The binder, a nanobody, covers a patch of strands and loops, bordered by a helix, on a zinicin-like metallopeptidase from Eubacteriales. All structures and binding outcomes here are computed predictions, not measurements.

Target sequence: MNAFPDEERFTQILTECADELPDGLFDQLNLGIHVSPMVRTSEASQPQQALYVLGEYRKDAMGRSIVIYYGSFARLFSHLSEEALRSRMRETLRHELRHHLEHQGGEYDLEWEDHLQMEEYRARLQKK

Starting binder: QVQLQESGGGLVQAGGSLRLTCALSERFRGASVTGWFRQPPGKEREFVASLTWSLKTTHYTDSVKGRFTISRDNAENTLYLQMNSLKTEDTAVYYCAALVETPDSPPGAVYYWGQGTQVTVSS

Modelled complex:
């Protein structure tokens, strides 16, 4: 019973995922990694097929951050065990961190990676 | 009215210390990110330090590492910046900032700013 963690436990799992990585990979991520309670959908969503955004790399006037959307995870992965959920969270965090690293190196790599991520997401949704 | 209010600025000699305080209204109790920025005379606003609530991690700009410490008192709903070993280059108006997201928030970050407090470091 109660397979899906609350926001506090989710954040603890995310912290453990972040701790697996060398601190230097987070250089210049001055606003850090944070958890948002929002359910975030992609602009590519259609009325009968929501496409959830799990994470986001943000760059704005305040700086650079990675956001992980707890609400989207709860909607998409409420059926997973905690171990499987951790694996999805790890994948999402590392994907967004890759955007951070590649953003410093090239804009086309960032756009290409977002495209590939969206295609994988759509494929998962079509299995339901 | 809901706002962020800085205090603790002033004039201090190089090598001295100050502690800045930012009072957060209740709406910011769950703020995802809080931080300090500064605007030196004649320059653009620049990042100083941040604290993420969710992961309780801190980040600092290189020029202040080892000298400044950001912290937050959740019971008092207050953000602090302890500034030690101050240099004349630290002279600036210091701003606190906060990001709050709720399930009802519109997409994208909305940052709230205080009015700023002047810190002047004399040689």
């Amino acid at each position: 019973m109660n397979a899906f963690p609350d926001e506090e436990r989710f954040t603890q799992i995310l912290t453990e995922c972040a701790d697996e990585l060398p601190d230097g990979l987070f250089d210049q991520l001055n606003l850090g990694i944070h958890v948002s309670p929002m359910v975030r959908t992609s602009e590519a969503s259609q009325p009968q097929q929501a496409l959830y955004v799990l994470g986001e790399y943000r760059k704005d006037a305040m700086g650079r951050s990675i956001v992980i959307y707890y609400g989207s995870f709860a909607r998409l992965f409420s059926h997973l065990s905690e171990e499987a959920l951790r694996s999805r969270m790890r994948e999402t965090l590392r994907h967004e961190l890759r955007h951070h690293l590649e953003h410093q190196g090239g804009e086309y790599d960032l756009e290409w990676e977002d495209h590939l991520q969206m295609e994988e997401y759509r494929a998962r949704l079509q299995k339901k | 009215q809901v706002q962020l209010q800085e205090s603790g600025g002033g004039l201090v000699q190089a090598g001295g210390s100050l502690r800045l305080t930012c009072a957060l209204s209740e709406r910011f109790r769950g703020a995802s990110v809080t931080g300090w920025f500064r605007q030196p005379p004649g320059k653009e606003r620049e990042f100083v330090a941040s604290l993420t609530w969710s992961l309780k991690t801190t980040h600092y700009t290189d020029s202040v590492k080892g000298r400044f410490t950001i912290s937050r008192d959740n019971a008092e709903n207050t953000l602090y910046l302890q500034m030690n070993s101050l240099k004349t280059e630290d002279t600036a108006v210091y701003y606190c900032a906060a990001l709050v997201e709720t399930p009802d928030s519109p997409p994208g970050a909305v940052y709230y700013w205080g009015q700023g407090t002047q810190v002047t470091v004399s040689s």

Numbering is sequential along each chain, not by an antibody scheme. At the start, CDR1 rests on target Leu31 and His34, CDR2 lies along target Leu29 to Val35, and CDR3 reaches target Ser36, Arg58, Asp60 and Met62. Each design is built on the template, the best design so far.

## Design 1

What does V33I/P107N/Y111K do? It gives a better predicted binder, which becomes the template. In CDR1, binder Ile33 keeps valine's packing against target Leu31 and His34. In CDR3, Asn107 only grazes target Arg40, where proline packed, and Lys111 retains target Met62 but loses Asp60. Binder Glu101 gains a hydrogen bond to target His34. No single change can be credited.

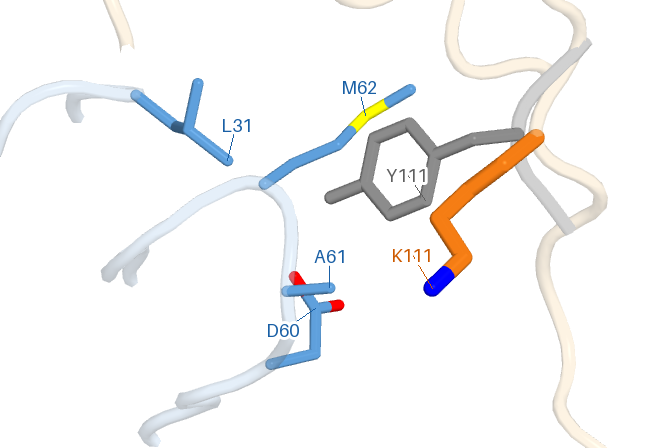
Y111K beside target Asp60 and Met62, with the old side chain gray, the new one orange and target residues blue. Each close-up shows one of several predicted models, with close polar atoms joined by dashes; the text follows the consensus of the predictions, so the two can differ.

## Design 2

How does S32A/S50I/S54L fare? It is a far poorer predicted binder, with no reliable placement on the target. Binder Ser32 touched target His34, while CDR2's Ser50 and Ser54 hydrogen-bonded to the target backbone at Asn30 and Val35. Losing these small polar side chains may undo that fit.

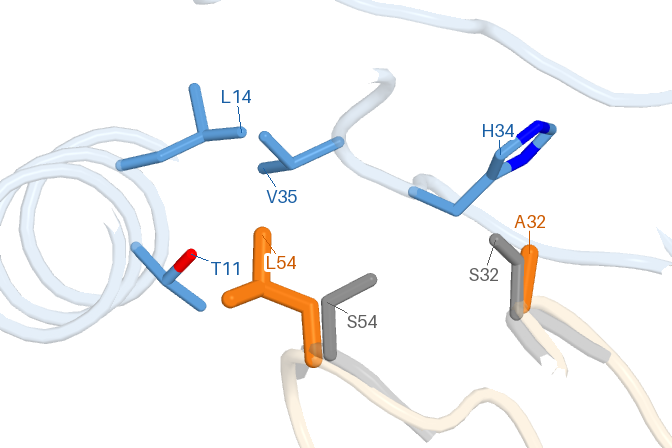
S54L and S32A, overlaid on the template's pose, near target His34 and Val35.

## Design 3

What follows from S50T/T52S/G108Y? It is predicted to destabilize the complex greatly, leaving the pose uncertain. Binder Ser50 and Thr52 bonded to the target backbone at Asn30 and Leu31, and these bonds may depend on side-chain size. Tyrosine could also crowd target Met38 and Arg58, which binder Gly108 merely brushed.

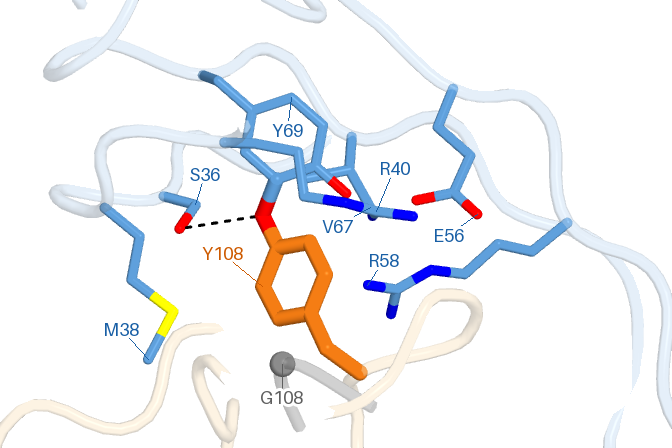
G108Y near target Met38, Arg40 and Arg58.

## Design 4

What about L99I/T102D in CDR3? The pair is predicted to stabilize the complex and is carried forward. Binder Leu99 skimmed target His34 and Arg58, whereas Ile99 packs against target Met62, joined by binder Ala97. Binder position 102 still hardly meets target Met38. A snugger nonpolar cradle for the methionine is a plausible explanation.

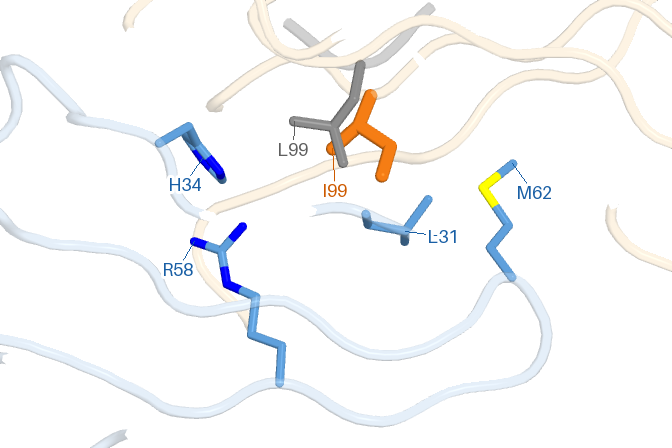
L99I among target His34, Arg58 and Met62.

## Design 5

What is the effect of F28V/W53R? The result is a better predicted binder and the new template. Neither binder position, in CDR1 and CDR2 respectively, has a lasting target contact before or after, so the contacts do not explain the gain.

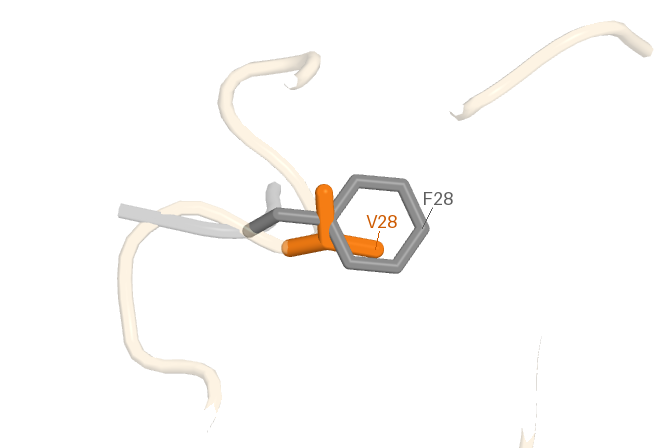
F28V, with no target residue close enough to draw.

## Design 6

How does T52H/Y112V compare? It is a much poorer predicted binder, without a dependable pose. In this template, binder Thr52 sits against target Gly32, where a histidine ring may not fit. Binder Tyr112 only grazed target Met62, though its change could also contribute.

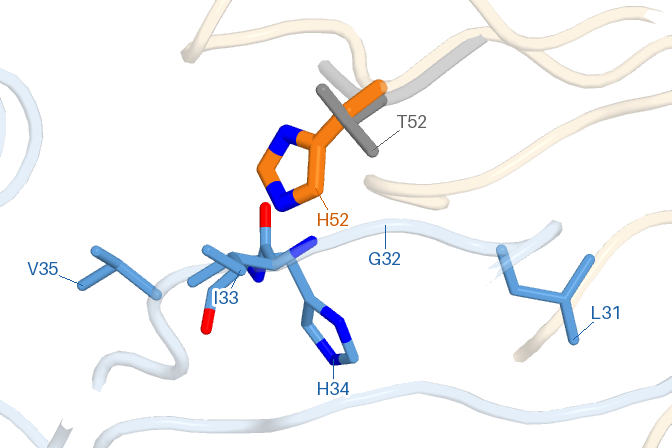
T52H, overlaid on the template's pose, near target Gly32 and His34.

## Design 7

What happens with E101Q/D102L/P103W? These CDR3 changes are predicted to destabilize the complex severely, and no trustworthy pose emerges. Binder Glu101 hydrogen-bonded to target His34 and Ser36 and formed a salt bridge with Arg58, which neutral glutamine cannot make. That loss may matter, as may the bulk replacing binder Pro103 against target Met38.

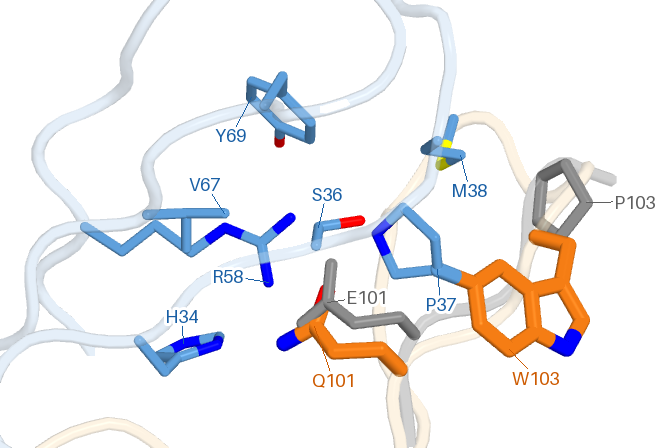
E101Q and P103W near target Ser36, Met38 and Arg58.

## Design 8

Where does H59L/G108Y/K111Y lead? It yields a poorer predicted binder. In CDR2, Leu59 keeps histidine's contact with target Asn30 but trades Gly32 for Leu31. Binder Tyr108 gains packing against target Arg40, and binder Tyr111 hydrogen-bonds to target Asp60, where the template's lysine now forms a salt bridge. The new contacts may not repay those lost.

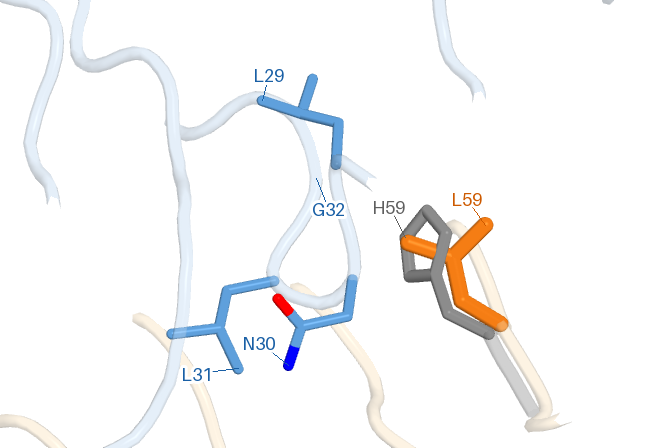
H59L beside target Asn30, Leu31 and Gly32.

## Design 9

What does E101D/K111W bring? Predicted binding is about the same, so the template stays. Binder Asp101 preserves glutamate's hydrogen bonds to target His34 and Ser36 and its salt bridge with Arg58. Binder Trp111 swaps the salt bridge to target Asp60 for a hydrogen bond and still covers Met62. Keeping these partners may explain the tie.

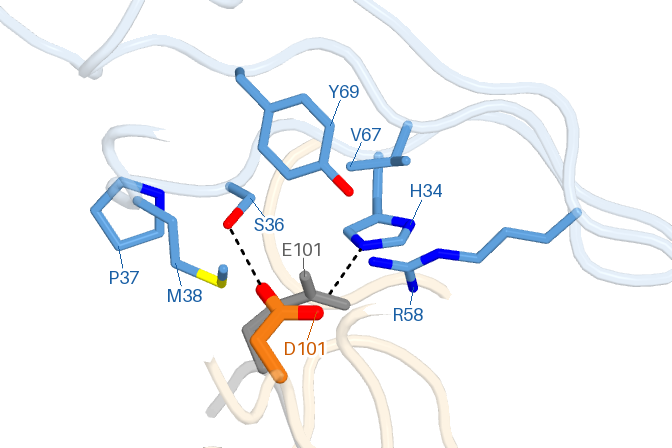
E101D near target His34, Ser36 and Arg58.

## Design 10

How does S32K/S50R turn out? It is a far poorer predicted binder that cannot be placed with confidence. Long, positively charged side chains replace binder serines that lay against target His34 and the backbone of Asn30, where there may be too little room.

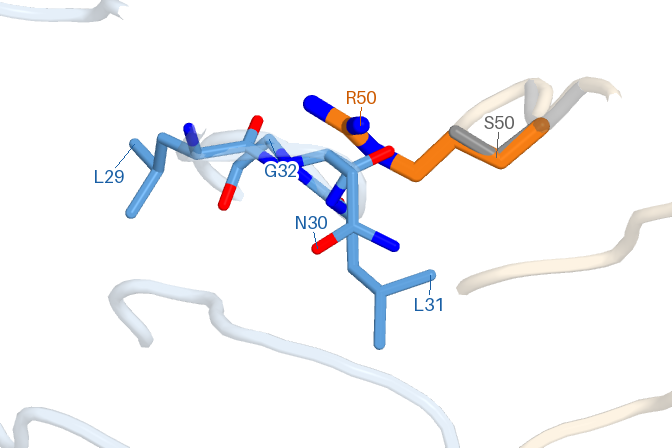
S50R, overlaid on the template's pose, near target Asn30 and Leu31.

## Design 11

What comes of D102V/K111I? The pair is predicted to destabilize the complex strongly. Binder Ile111 touches target Asp60, Ala61 and Met62 but lacks lysine's salt bridge, and binder Val102 loses a faint contact with target Met38. Covering the aspartate without offering a polar partner may be costly.

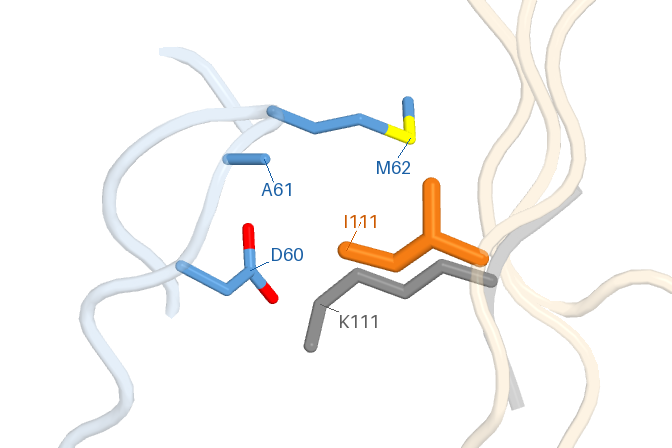
K111I beside target Asp60, Ala61 and Met62.

## Design 12

And I33F/I99Y? This is a much poorer predicted binder. Binder Phe33 keeps target Leu31 but loses His34. Binder Tyr99 leaves target Met62 to touch His34 and hydrogen-bond to Arg58. The rings may be too large for spaces that suit isoleucine.

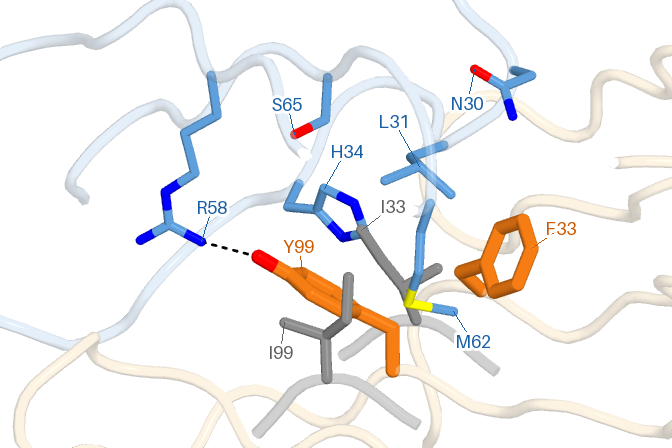
I33F and I99Y among target Leu31, His34, Arg58 and Met62.

## Design 13

What results from S32R/I99Y? It is predicted to destabilize the complex greatly, despite new contacts. Binder Arg32 still touches target His34 and adds a salt bridge with Glu7 and a hydrogen bond to the Val35 backbone. Binder Tyr99 again abandons target Met62 for Arg58, making it a suspect, though it is not tested alone.

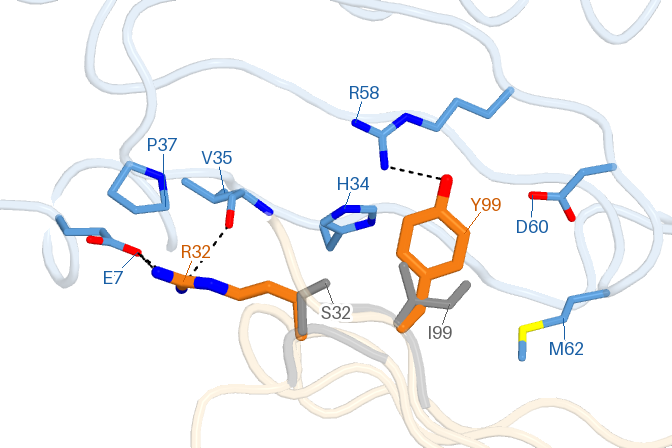
S32R and I99Y near target Glu7, His34 and Arg58.

## Design 14

How does T52V/P106Q/K111H perform? It is predicted to stabilize the complex and becomes the template. Binder Val52 shifts its packing from target Gly32 to His34, which binder Leu55 now also touches. Binder His111 replaces the salt bridge to target Asp60 with a hydrogen bond and keeps Met62. Binder Gln106 loses proline's backbone hydrogen bond to target Arg40. Closer packing around target His34 may outweigh the losses.

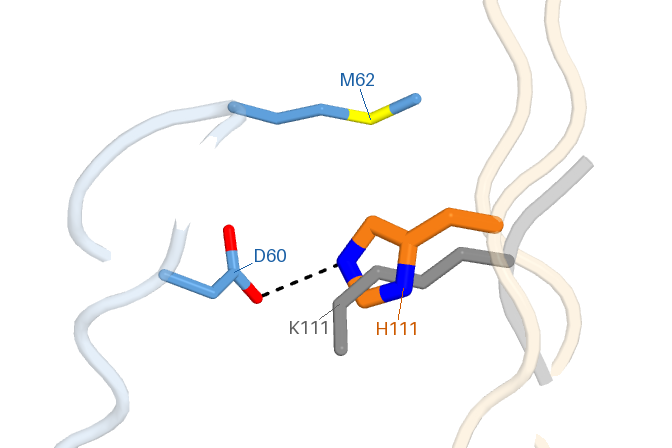
K111H beside target Asp60 and Met62.

## Design 15

What does S50W/L55T do in CDR2? It makes a far poorer predicted binder with an unresolved pose. Tryptophan removes the binder hydroxyl that faced the backbone of target Asn30. Threonine is probably too short and polar to replace binder Leu55 against target Thr11, Ile33 and His34.

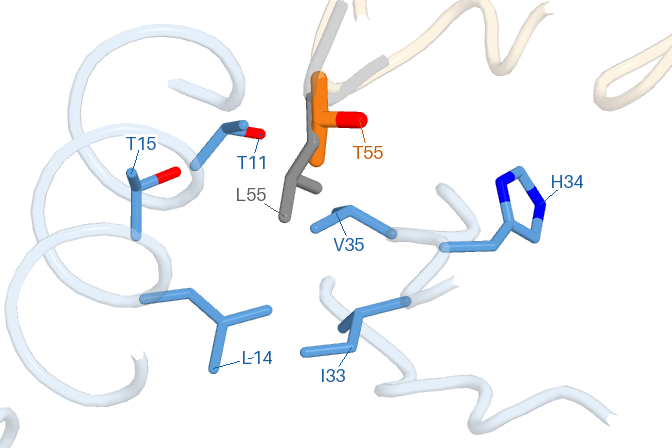
L55T near target Thr11, Ile33 and His34.

## Design 16

What about S32A/H111L? These changes are predicted to destabilize the complex sharply, leaving no reliable pose. Binder Ser32 lay against target His34, and binder His111 hydrogen-bonded to target Asp60. Both become nonpolar, and either loss could be responsible.

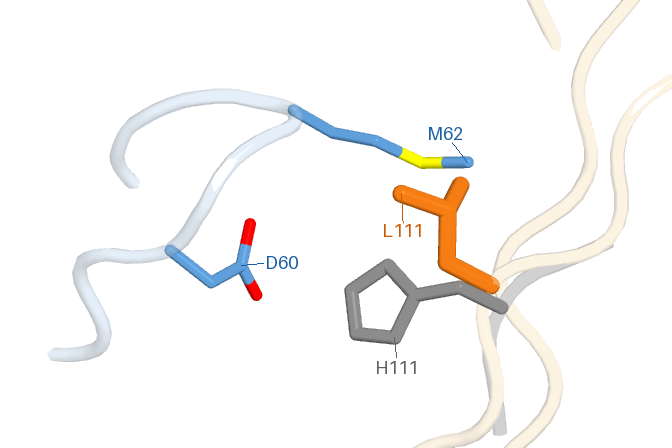
H111L, overlaid on the template's pose, beside target Asp60 and Met62.

## Design 17

How does H59E/H111S fare? The design is a poorer predicted binder. Binder Glu59 holds target Asn30 but loses Gly32, while binder Ser111 holds target Met62 but loses Asp60. Serine is presumably too short to reach the aspartate.

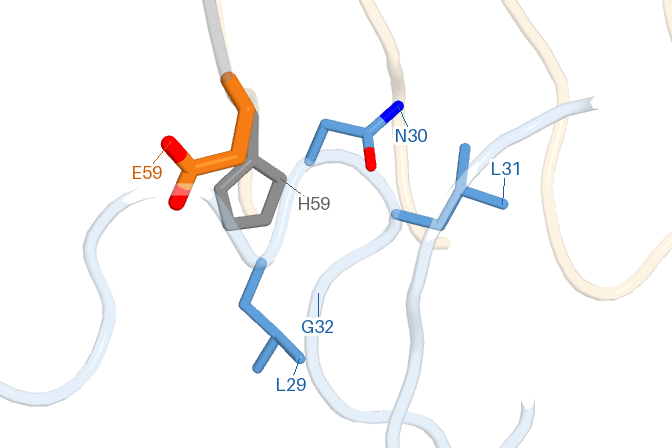
H59E near target Asn30 and Gly32.

## Design 18

What happens with T57I/N107S? A much poorer predicted binder results. Binder position 57 in CDR2 has no persistent target contact either way. Binder Asn107 brushed target Arg58, and serine only skims target Arg40, Glu56 and Arg58. These contacts do not explain the drop.

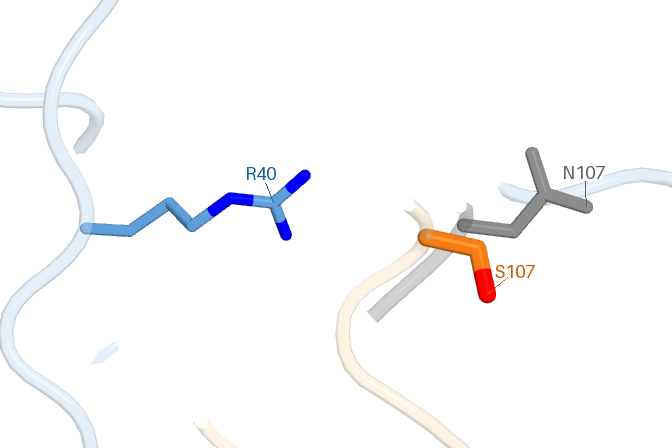
N107S near target Arg40.

## What the predictions favor

Design 14 is the best overall, a far better predicted binder than the start, with a confidently modelled interface. It carries F28V/V33I/T52V/W53R/L99I/T102D/P106Q/P107N/Y111H.

Final binder: QVQLQESGGGLVQAGGSLRLTCALSERVRGASITGWFRQPPGKEREFVASLVRSLKTTHYTDSVKGRFTISRDNAENTLYLQMNSLKTEDTAVYYCAAIVEDPDSQNGAVHYWGQGTQVTVSS

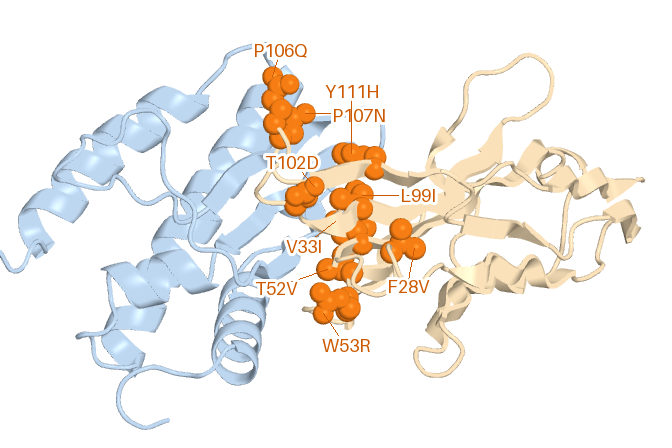
The final complex, with the target pale blue, the binder pale orange and changed side chains as orange spheres.

The predictions favor aliphatic side chains at binder positions 33, 52 and 55 around target His34, and a nonpolar cradle of binder Phe37, Ala97, Ile99 and Trp113 around target Met62. They favor small binder serines at 32, 50 and 54, the last two bonding to the target backbone, and binder His59 against target Asn30 and Gly32. Binder position 101 suits an acid, glutamate or apparently aspartate, paired with target Arg58. Binder position 111 suits histidine or lysine, which can cover target Met62 while offering Asp60 a polar partner.

Changes to avoid in the binder include replacing those serines, removing the charge at 101, placing aromatic rings at 33, 52 or 99, and making 111 purely aliphatic. Each appears only in poorer predicted binders, but always alongside other changes, so these preferences remain inferences.